# Substitutions in an antibody Fv against a DUF2283 protein

Target, a DUF2283 domain-containing protein from Actinomycetota: MPDDYEIAVDFMDMTNDRHLWARAADARPGLELSIGRHVVVGDEDADPKVARIVAIDADGNVELEVLPGSVESHSDLLAPA

Starting Fv: VH: QVQLQESGPGLVKPSETLSLTCTVSGSFGKLHFWHWVRQPPGKGLEGLGVIFARGSPSYNSALMSRVTISKDNSKSQVSLKMSSLTAADTAVYYCARLSFDDDSDVWGQGTTVTVSS VL: DIQMTQSPSSLSASLGDRVTISCSASQGISYSGNWYQQKPDGTVKLLIYYKRLLESGVPSRFSGSGSGTDYTLTISSLQPEDIATYYCQQENTEPLTFGGGTKLEIK

The two are predicted to dock like this:
Amino acid sequence: MPDDYEIAVDFMDMTNDRHLWARAADARPGLELSIGRHVVVGDEDADPKVARIVAIDADGNVELEVLPGSVESHSDLLAPA
Amino acid sequence: QVQLQESGPGLVKPSETLSLTCTVSGSFGKLHFWHWVRQPPGKGLEGLGVIFARGSPSYNSALMSRVTISKDNSKSQVSLKMSSLTAADTAVYYCARLSFDDDSDVWGQGTTVTVSS
Amino acid sequence: DIQMTQSPSSLSASLGDRVTISCSASQGISYSGNWYQQKPDGTVKLLIYYKRLLESGVPSRFSGSGSGTDYTLTISSLQPEDIATYYCQQENTEPLTFGGGTKLEIK
């Protein structure tokens, strides 16, 4: 997992309401997943983005809402290291 | 630098189909989506629809039976078709690139379409 | 479709004035609200996105704030080049919809 994002996604799968689903296995090991938490997401071809966890299913898969703008623009939403 | 240029006929007859093309010079990526917007004379902006990276368009509900939006990634083009034109469809038509990437939203200059006999 | 109610519909203000334009959505839009400027020649530019973030190249006298269904655009010190019509727009729920516009004039 590259250091510049916490959850691997495929931005080509983003829905019209800017949602993505990711599996727990696509997240950095040890990352705490909770509804309302903001995380950094990315794929291999695009700059990372901030997303908010909006749902977690019974298998631990997460639904993410992707925010527009840079990670730096949303730095106040991210947890301290 | 990203530039958008709308092209198509300026004058169209009632009942015909409008075809507009937006040609994009610059970035045309998967974190971009494309919006067609029109503005009738003396009135505000009205969104017609949006198309995403995978080409799944979404339309203004009042117009969805008459509007088709498509894109051609190999030509960096986005197209608008609107059938069954009436005088109420006379407007300036804009295309816009909306961005979730770190780059900016960009609007075209607009193209005037007049629907008249 | 989400209806966007923008106020005022027109506004006349003096140079240097603080100007505020309001927008209200018919249902929740989270922070997915934008502000656009349309110059008299028809040119449209994004000023503010996500209710509060300044687009690159936009002067710092423009700012946005708000939450829930309501948000505002503020111009802290009105300049001559700010003569324009301003539109709010939501992108939370498709179809994307605009407010009715605010025509800003300098008296």

The site includes the target's helical F11 to D13, the M14 to D17 loop and strand residue R18. An acidic loop, D43 to D47, and the stretch from E65 to H74 also contribute. Binder residues are marked VH or VL, unmarked residues are the target's, and numbering is sequential along each chain. Every structure and binding effect here is computed, not measured.

Each variant is compared with the parent sequence, the best design so far.

## VH F to D at position 52

Problem. What happens when CDR-H2 trades this aromatic ring for an acid?

Solution. Predicted affinity is about unchanged. VH F52 rests against N16, whereas VH D52 hydrogen-bonds to it through backbone, and VH F33 gains contact with T15. The ring appears dispensable, but the parent sequence stays.

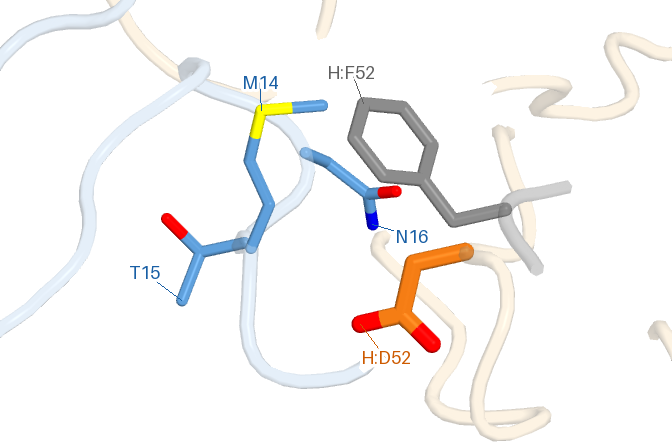
VH F to D at position 52 near M14, T15 and N16, with the old side chain gray, the new one orange and target residues blue. Each close-up shows one of several predicted models, with close polar atoms joined by dashes; the description keeps to bonds found in a majority of the models.

## VH S to D at position 58, VL E to A at position 94

Problem. How does the Fv fare when CDR-H2 gains an acid and CDR-L3 loses one?

Solution. Predicted affinity rises sharply, and both substitutions are carried forward. VH S58 only grazes N16, but VH D58 hydrogen-bonds to it, despite lying near the like-charged D17. VL A94 keeps the glutamate's contact with N16 and adds a backbone hydrogen bond to D17. VH D101 also gains contacts with A46 and D47. A better fit around N16 and D17 is plausible, though neither substitution can be credited alone.

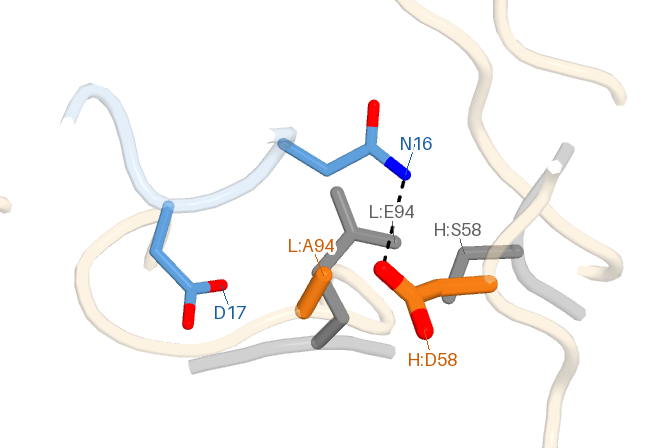
VH S to D at position 58 and VL E to A at position 94, with N16 and D17.

## VH S to I at position 56

Problem. Does a branched hydrophobic residue suit this CDR-H2 position?

Solution. The variant scores below the parent sequence and is dropped. Either residue makes a backbone hydrogen bond to N16, so isoleucine adds nothing directly. Farther off, VH D101 loses A46 and D47 while VL R52 gains a salt bridge with D76. These contacts do not clearly explain the decline.

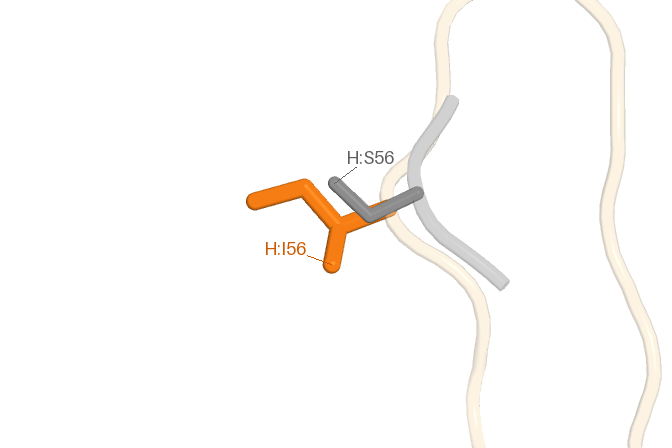
VH S to I at position 56, with no target residue close enough to be drawn.

## VL S to W at position 32

Problem. What does a much larger side chain do in CDR-L1?

Solution. Predicted binding is weaker, so serine stays. VL S32 scarcely reaches E65, while tryptophan hydrogen-bonds to it and presses against R18, E65, V66 and P68. Meanwhile VH L31 loses M12, and VH F33 and VH V50 lose N16. The bulk may shift VH on the target.

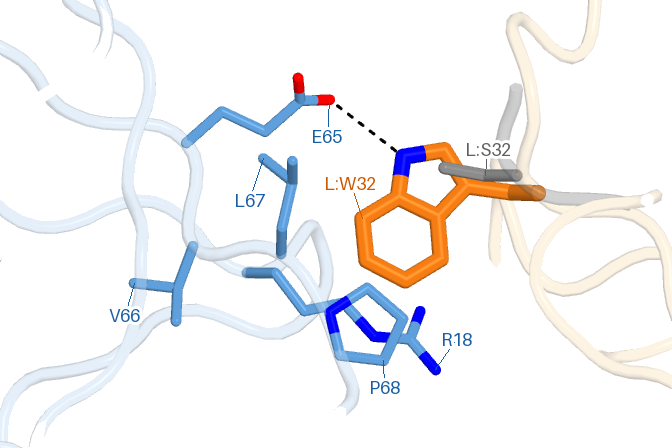
VL S to W at position 32, with R18, E65, V66, L67 and P68.

## VH I to V at position 51, VL L to F at position 53

Problem. What follows from a smaller residue in CDR-H2 and an aromatic one in CDR-L2?

Solution. Predicted affinity falls, and neither is kept. VH position 51 only brushes N16 in either form. VL L53 skims S73 and H74, whereas phenylalanine lies against H74 and L77. VL Y49 loses G69 and VH D101 loses A46 and D47, but the cost cannot be assigned to one substitution.

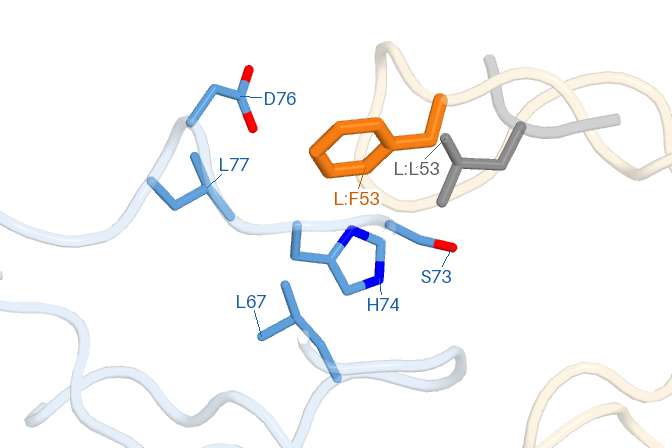
VL L to F at position 53, with L67, S73, H74, D76 and L77.

## VL Y to F at position 49

Problem. Does this framework tyrosine need its hydroxyl?

Solution. The variant scores level with the parent sequence, which is retained. Both rings lie against P68 and G69, suggesting that the hydroxyl contributes little.

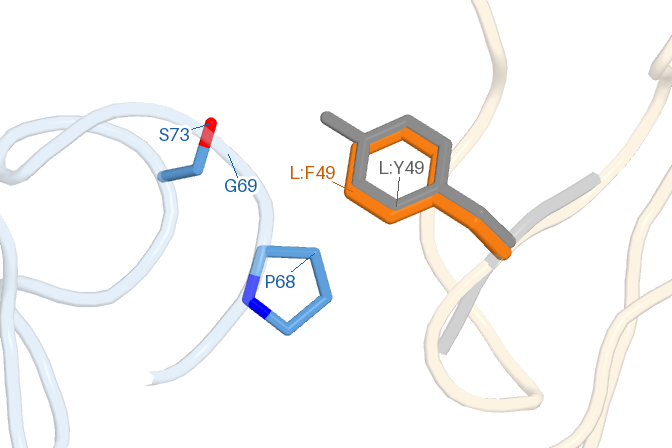
VL Y to F at position 49, with P68, G69 and S73.

## VH K to R at position 30

Problem. Does it matter which basic residue occupies this CDR-H1 position?

Solution. Predicted binding is much the same, and lysine stays. In this parent sequence VH K30 only grazes M12, while arginine contacts it and forms a salt bridge with D45. VH D101 loses its hydrogen bond to the D47 backbone, which may offset the gain.

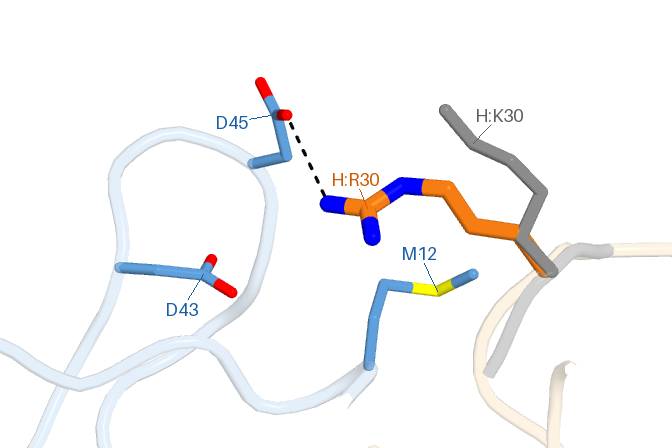
VH K to R at position 30, with M12, D43 and D45.

## VL A to G at position 94

Problem. How much does one methyl group in CDR-L3 matter?

Solution. Predicted affinity falls steeply, so alanine is kept. Glycine preserves the backbone hydrogen bond to D17 but gives up the contact with N16, and VH D101 loses A46 and D47. The methyl probably fills space beside N16, and glycine may also loosen the loop.

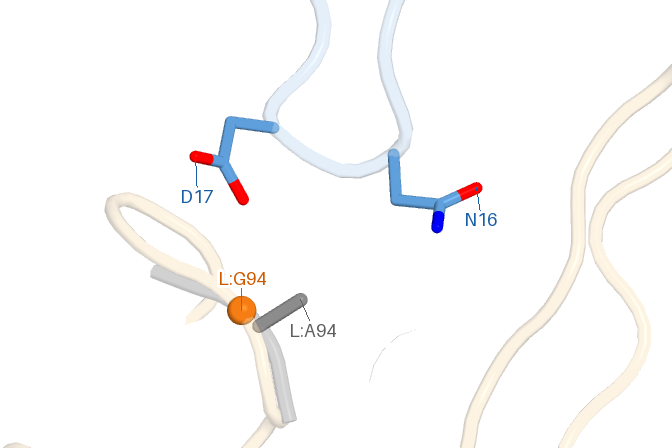
VL A to G at position 94, with N16 and D17.

## VH D to G at position 58, VL Y to I at position 49

Problem. What results from glycine in CDR-H2 together with isoleucine in the VL framework?

Solution. The variant scores far below the parent sequence and is discarded. The substitutions remove the acid that hydrogen-bonds to N16 and the ring covering P68 and G69. No reliable binding geometry emerges, so new contacts are unknown, and either loss could be responsible.

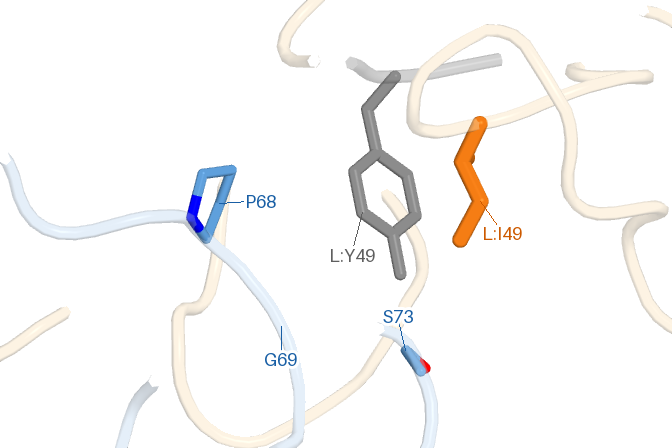
VL Y to I at position 49, with P68, G69 and S73.

## VH F to N at position 52

Problem. How does a neutral amide compare with the ring in CDR-H2?

Solution. Predicted binding is stronger, and this variant becomes the parent sequence. VH F52 touches M14 and makes a backbone hydrogen bond to N16. Asparagine keeps that bond, nestles against N16 and hydrogen-bonds to the M14 backbone. VH K30 also gains a salt bridge with D43. An amide can donate a hydrogen bond, which may explain why it helps where aspartate, tried in the starting design, does not.

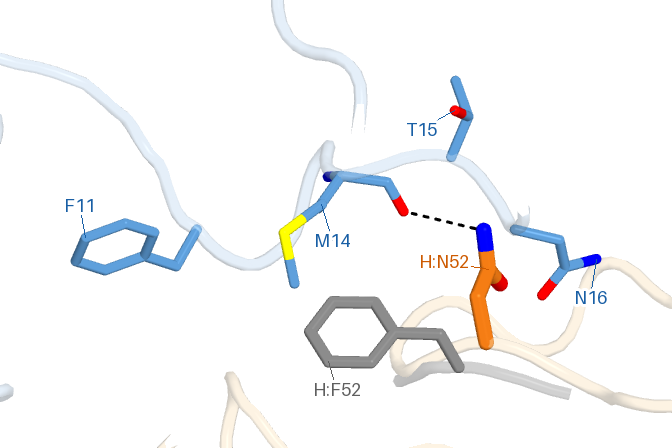
VH F to N at position 52, with F11, M14, T15 and N16.

## VH D to E at position 103, VL N to K at position 92

Problem. What do a longer acid in CDR-H3 and a positive charge in CDR-L3 bring?

Solution. Predicted affinity holds steady, and neither is adopted. Neither acid at VH position 103 contacts the target consistently. VL N92 brushes D17, R18 and E65, while lysine forms a salt bridge with E65 but approaches the target's R52. Attraction and repulsion may cancel.

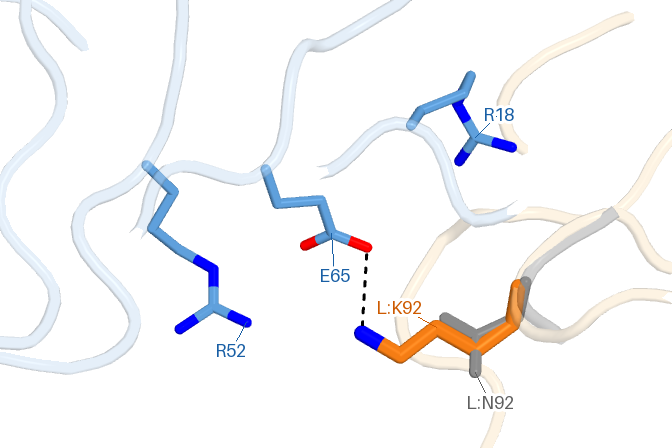
VL N to K at position 92, with R18, R52 and E65.

## VL S to W at position 32, with VH N52 present

Problem. How does tryptophan in CDR-L1 fare in the current parent sequence?

Solution. Predicted affinity falls again, and serine remains. VL S32 now hydrogen-bonds to R18. Tryptophan replaces that bond with one to E65 and spreads over R18 and E65 to P68, while VL A94 loses N16. In both backgrounds, the added bulk seems to cost contact with N16.

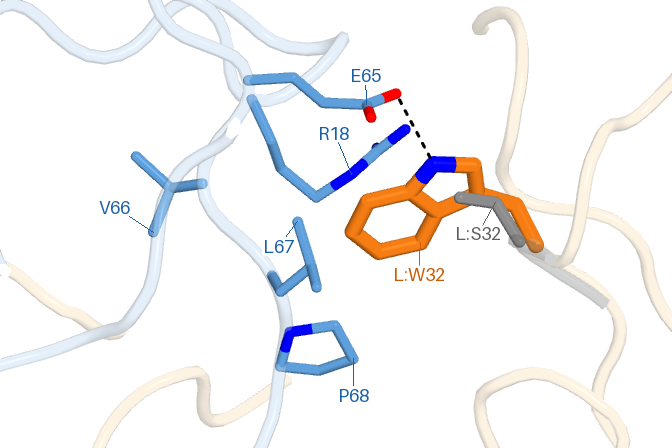
VL S to W at position 32, with R18 and the stretch from E65 to P68.

## VH F to T at position 100, VL S to W at position 32

Problem. What if CDR-H3 loses a large ring as CDR-L1 gains one?

Solution. This pair scores below the parent sequence and is not kept. The Fv docks differently. VH F100 contacts M14 and R18 and makes a backbone hydrogen bond to K49, but threonine only grazes E65. VL position 32 exchanges its bond to R18 for contacts with F11, K49 and V66. Shrinking VH position 100 does not appear to rescue the tryptophan.

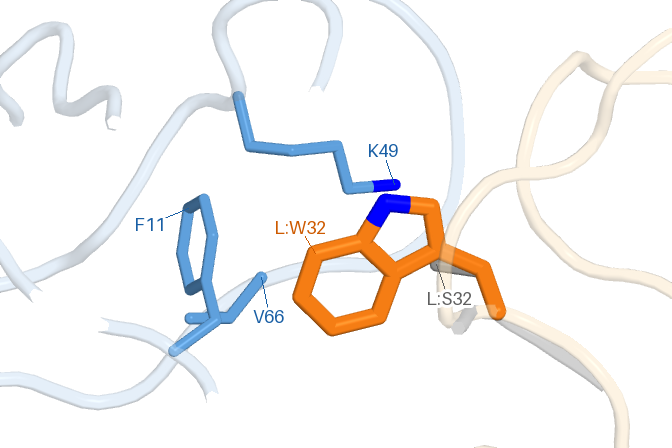
VL S to W at position 32, with the old binder laid onto the new pose beside F11, K49 and V66.

## VH N to K at position 52, VL T to I at position 93

Problem. How are lysine in CDR-H2 and isoleucine in CDR-L3 received?

Solution. Predicted binding is far weaker, and both are rejected. The complex is too uncertain for new contacts to be read. VH N52 hydrogen-bonds to M14 and N16, whereas VL T93 only brushes D17. That makes the long, charged lysine the likelier cause, though it is not tested alone.

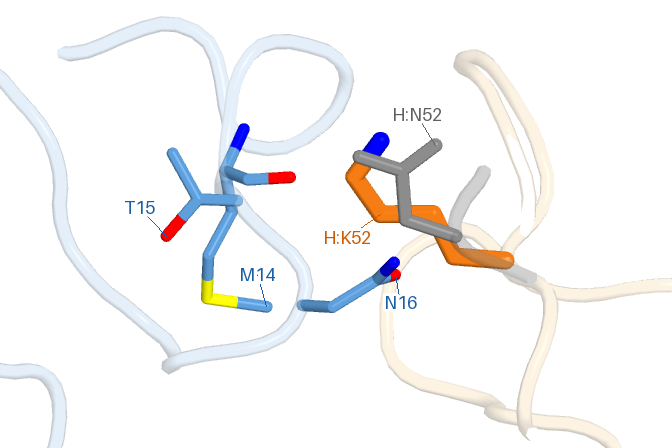
VH N to K at position 52, with M14, T15 and N16.

## VH F to T at position 100, VL T to S at position 93

Problem. What happens with threonine in CDR-H3 when its partner is a serine in CDR-L3?

Solution. Predicted affinity is essentially unchanged, so the parent sequence stands. Threonine keeps the ring's contacts with M14 and R18, and replaces the backbone bond to K49 with hydrogen bonds to R18 and the G69 backbone. VL S32 and VL E91 lose their bonds to R18, while VL position 93 still only skims D17. The new polar contacts may balance those lost.

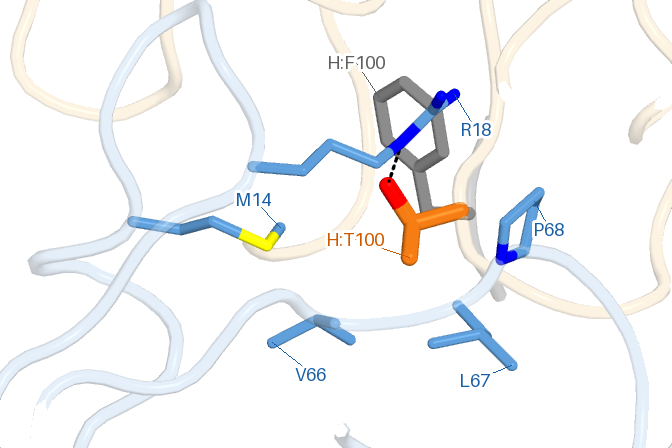
VH F to T at position 100, with M14, R18, V66, L67 and P68.

## VH D to T at position 101, VL E to W at position 91

Problem. What comes of replacing one acid in each CDR3?

Solution. The variant scores alongside the parent sequence and is not adopted. VH D101 sits near the like-charged D47, whereas threonine lightly touches K49 and G69. VL W91 keeps the backbone bond to R18, lies against that residue and hydrogen-bonds to the N16 backbone. VH F33 loses T15. The contacts look favorable overall and leave the lack of gain unexplained.

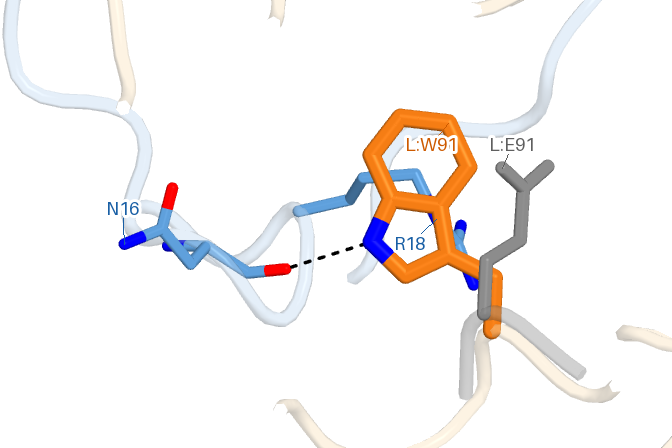
VL E to W at position 91, with N16 and R18.

## VL Y to S at position 50

Problem. Can CDR-L2 do without this aromatic ring?

Solution. Predicted binding is about equally strong, and tyrosine stays. VL Y50 covers L67, P68 and H74, while serine just reaches the latter two. Other residues may compensate: VL Y31 meets L77, VL S32 hydrogen-bonds to E65, and VL R52 to H74.

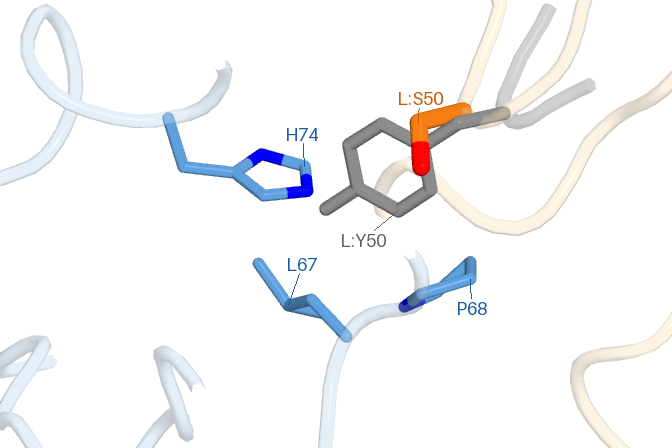
VL Y to S at position 50, with L67, P68 and H74.

## VH F to D at position 100

Problem. What does another acid do in CDR-H3?

Solution. Predicted affinity falls sharply, and the substitution is dropped. Aspartate forms a salt bridge with K49 but abandons the ring's contacts with M14 and R18. VH K30 also loses its salt bridges with D43 and D45. Since threonine can hold M14 and R18, the problem is probably the charge and lost contact more than the missing ring.

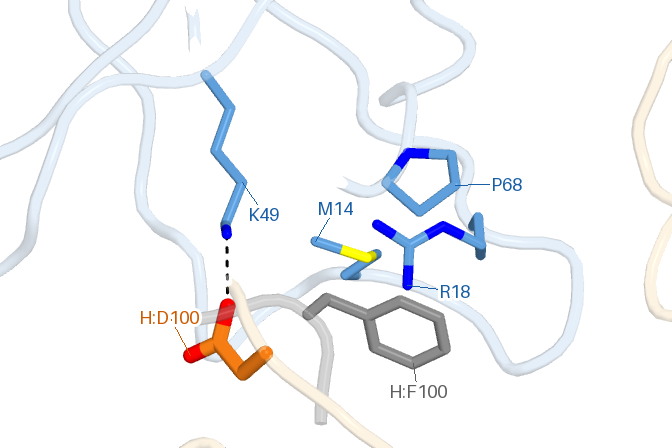
VH F to D at position 100, with M14, R18, K49 and P68.

## The resulting design

The best design carries VH F to N at position 52, VH S to D at position 58 and VL E to A at position 94. It scores far above the start, with a confidently predicted interface.

Final Fv: VH: QVQLQESGPGLVKPSETLSLTCTVSGSFGKLHFWHWVRQPPGKGLEGLGVINARGSPDYNSALMSRVTISKDNSKSQVSLKMSSLTAADTAVYYCARLSFDDDSDVWGQGTTVTVSS VL: DIQMTQSPSSLSASLGDRVTISCSASQGISYSGNWYQQKPDGTVKLLIYYKRLLESGVPSRFSGSGSGTDYTLTISSLQPEDIATYYCQQENTAPLTFGGGTKLEIK

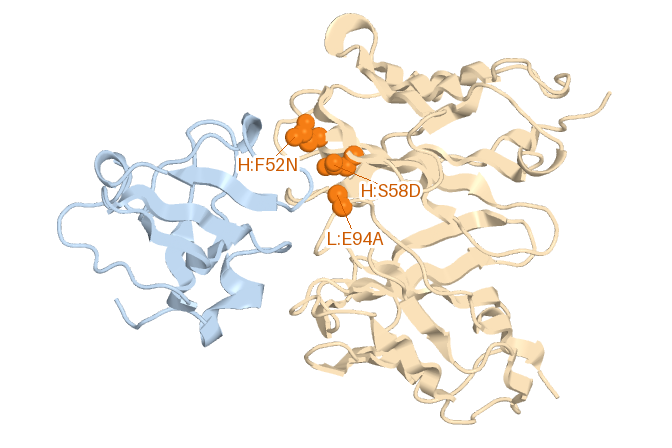
The whole final complex, with the target pale blue, the binder pale orange and side chains that differ from the start as orange spheres.

## What this target wants

The predictions favor a close fit around M14 to D17, especially N16. They prefer a neutral amide at VH position 52 and a methyl at VL position 94, with a hydrogen-bonding aspartate at VH position 58 supported only in paired changes.

Around that center, VH K30 and VH R54 pair with the target's acids, though their necessity is untested. VH position 100 favors an uncharged residue that contacts M14 and R18. Either ring tried at VL position 49 covers P68 and G69, while the ring at VL position 50 appears optional.

The predictions disfavor tryptophan at VL position 32, glycine at VL position 94, isoleucine at VH position 56 and aspartate at VH position 100. Lysine at VH position 52 is also suspect. Extra contacts or a new salt bridge do not by themselves raise predicted affinity, particularly when existing contacts give way.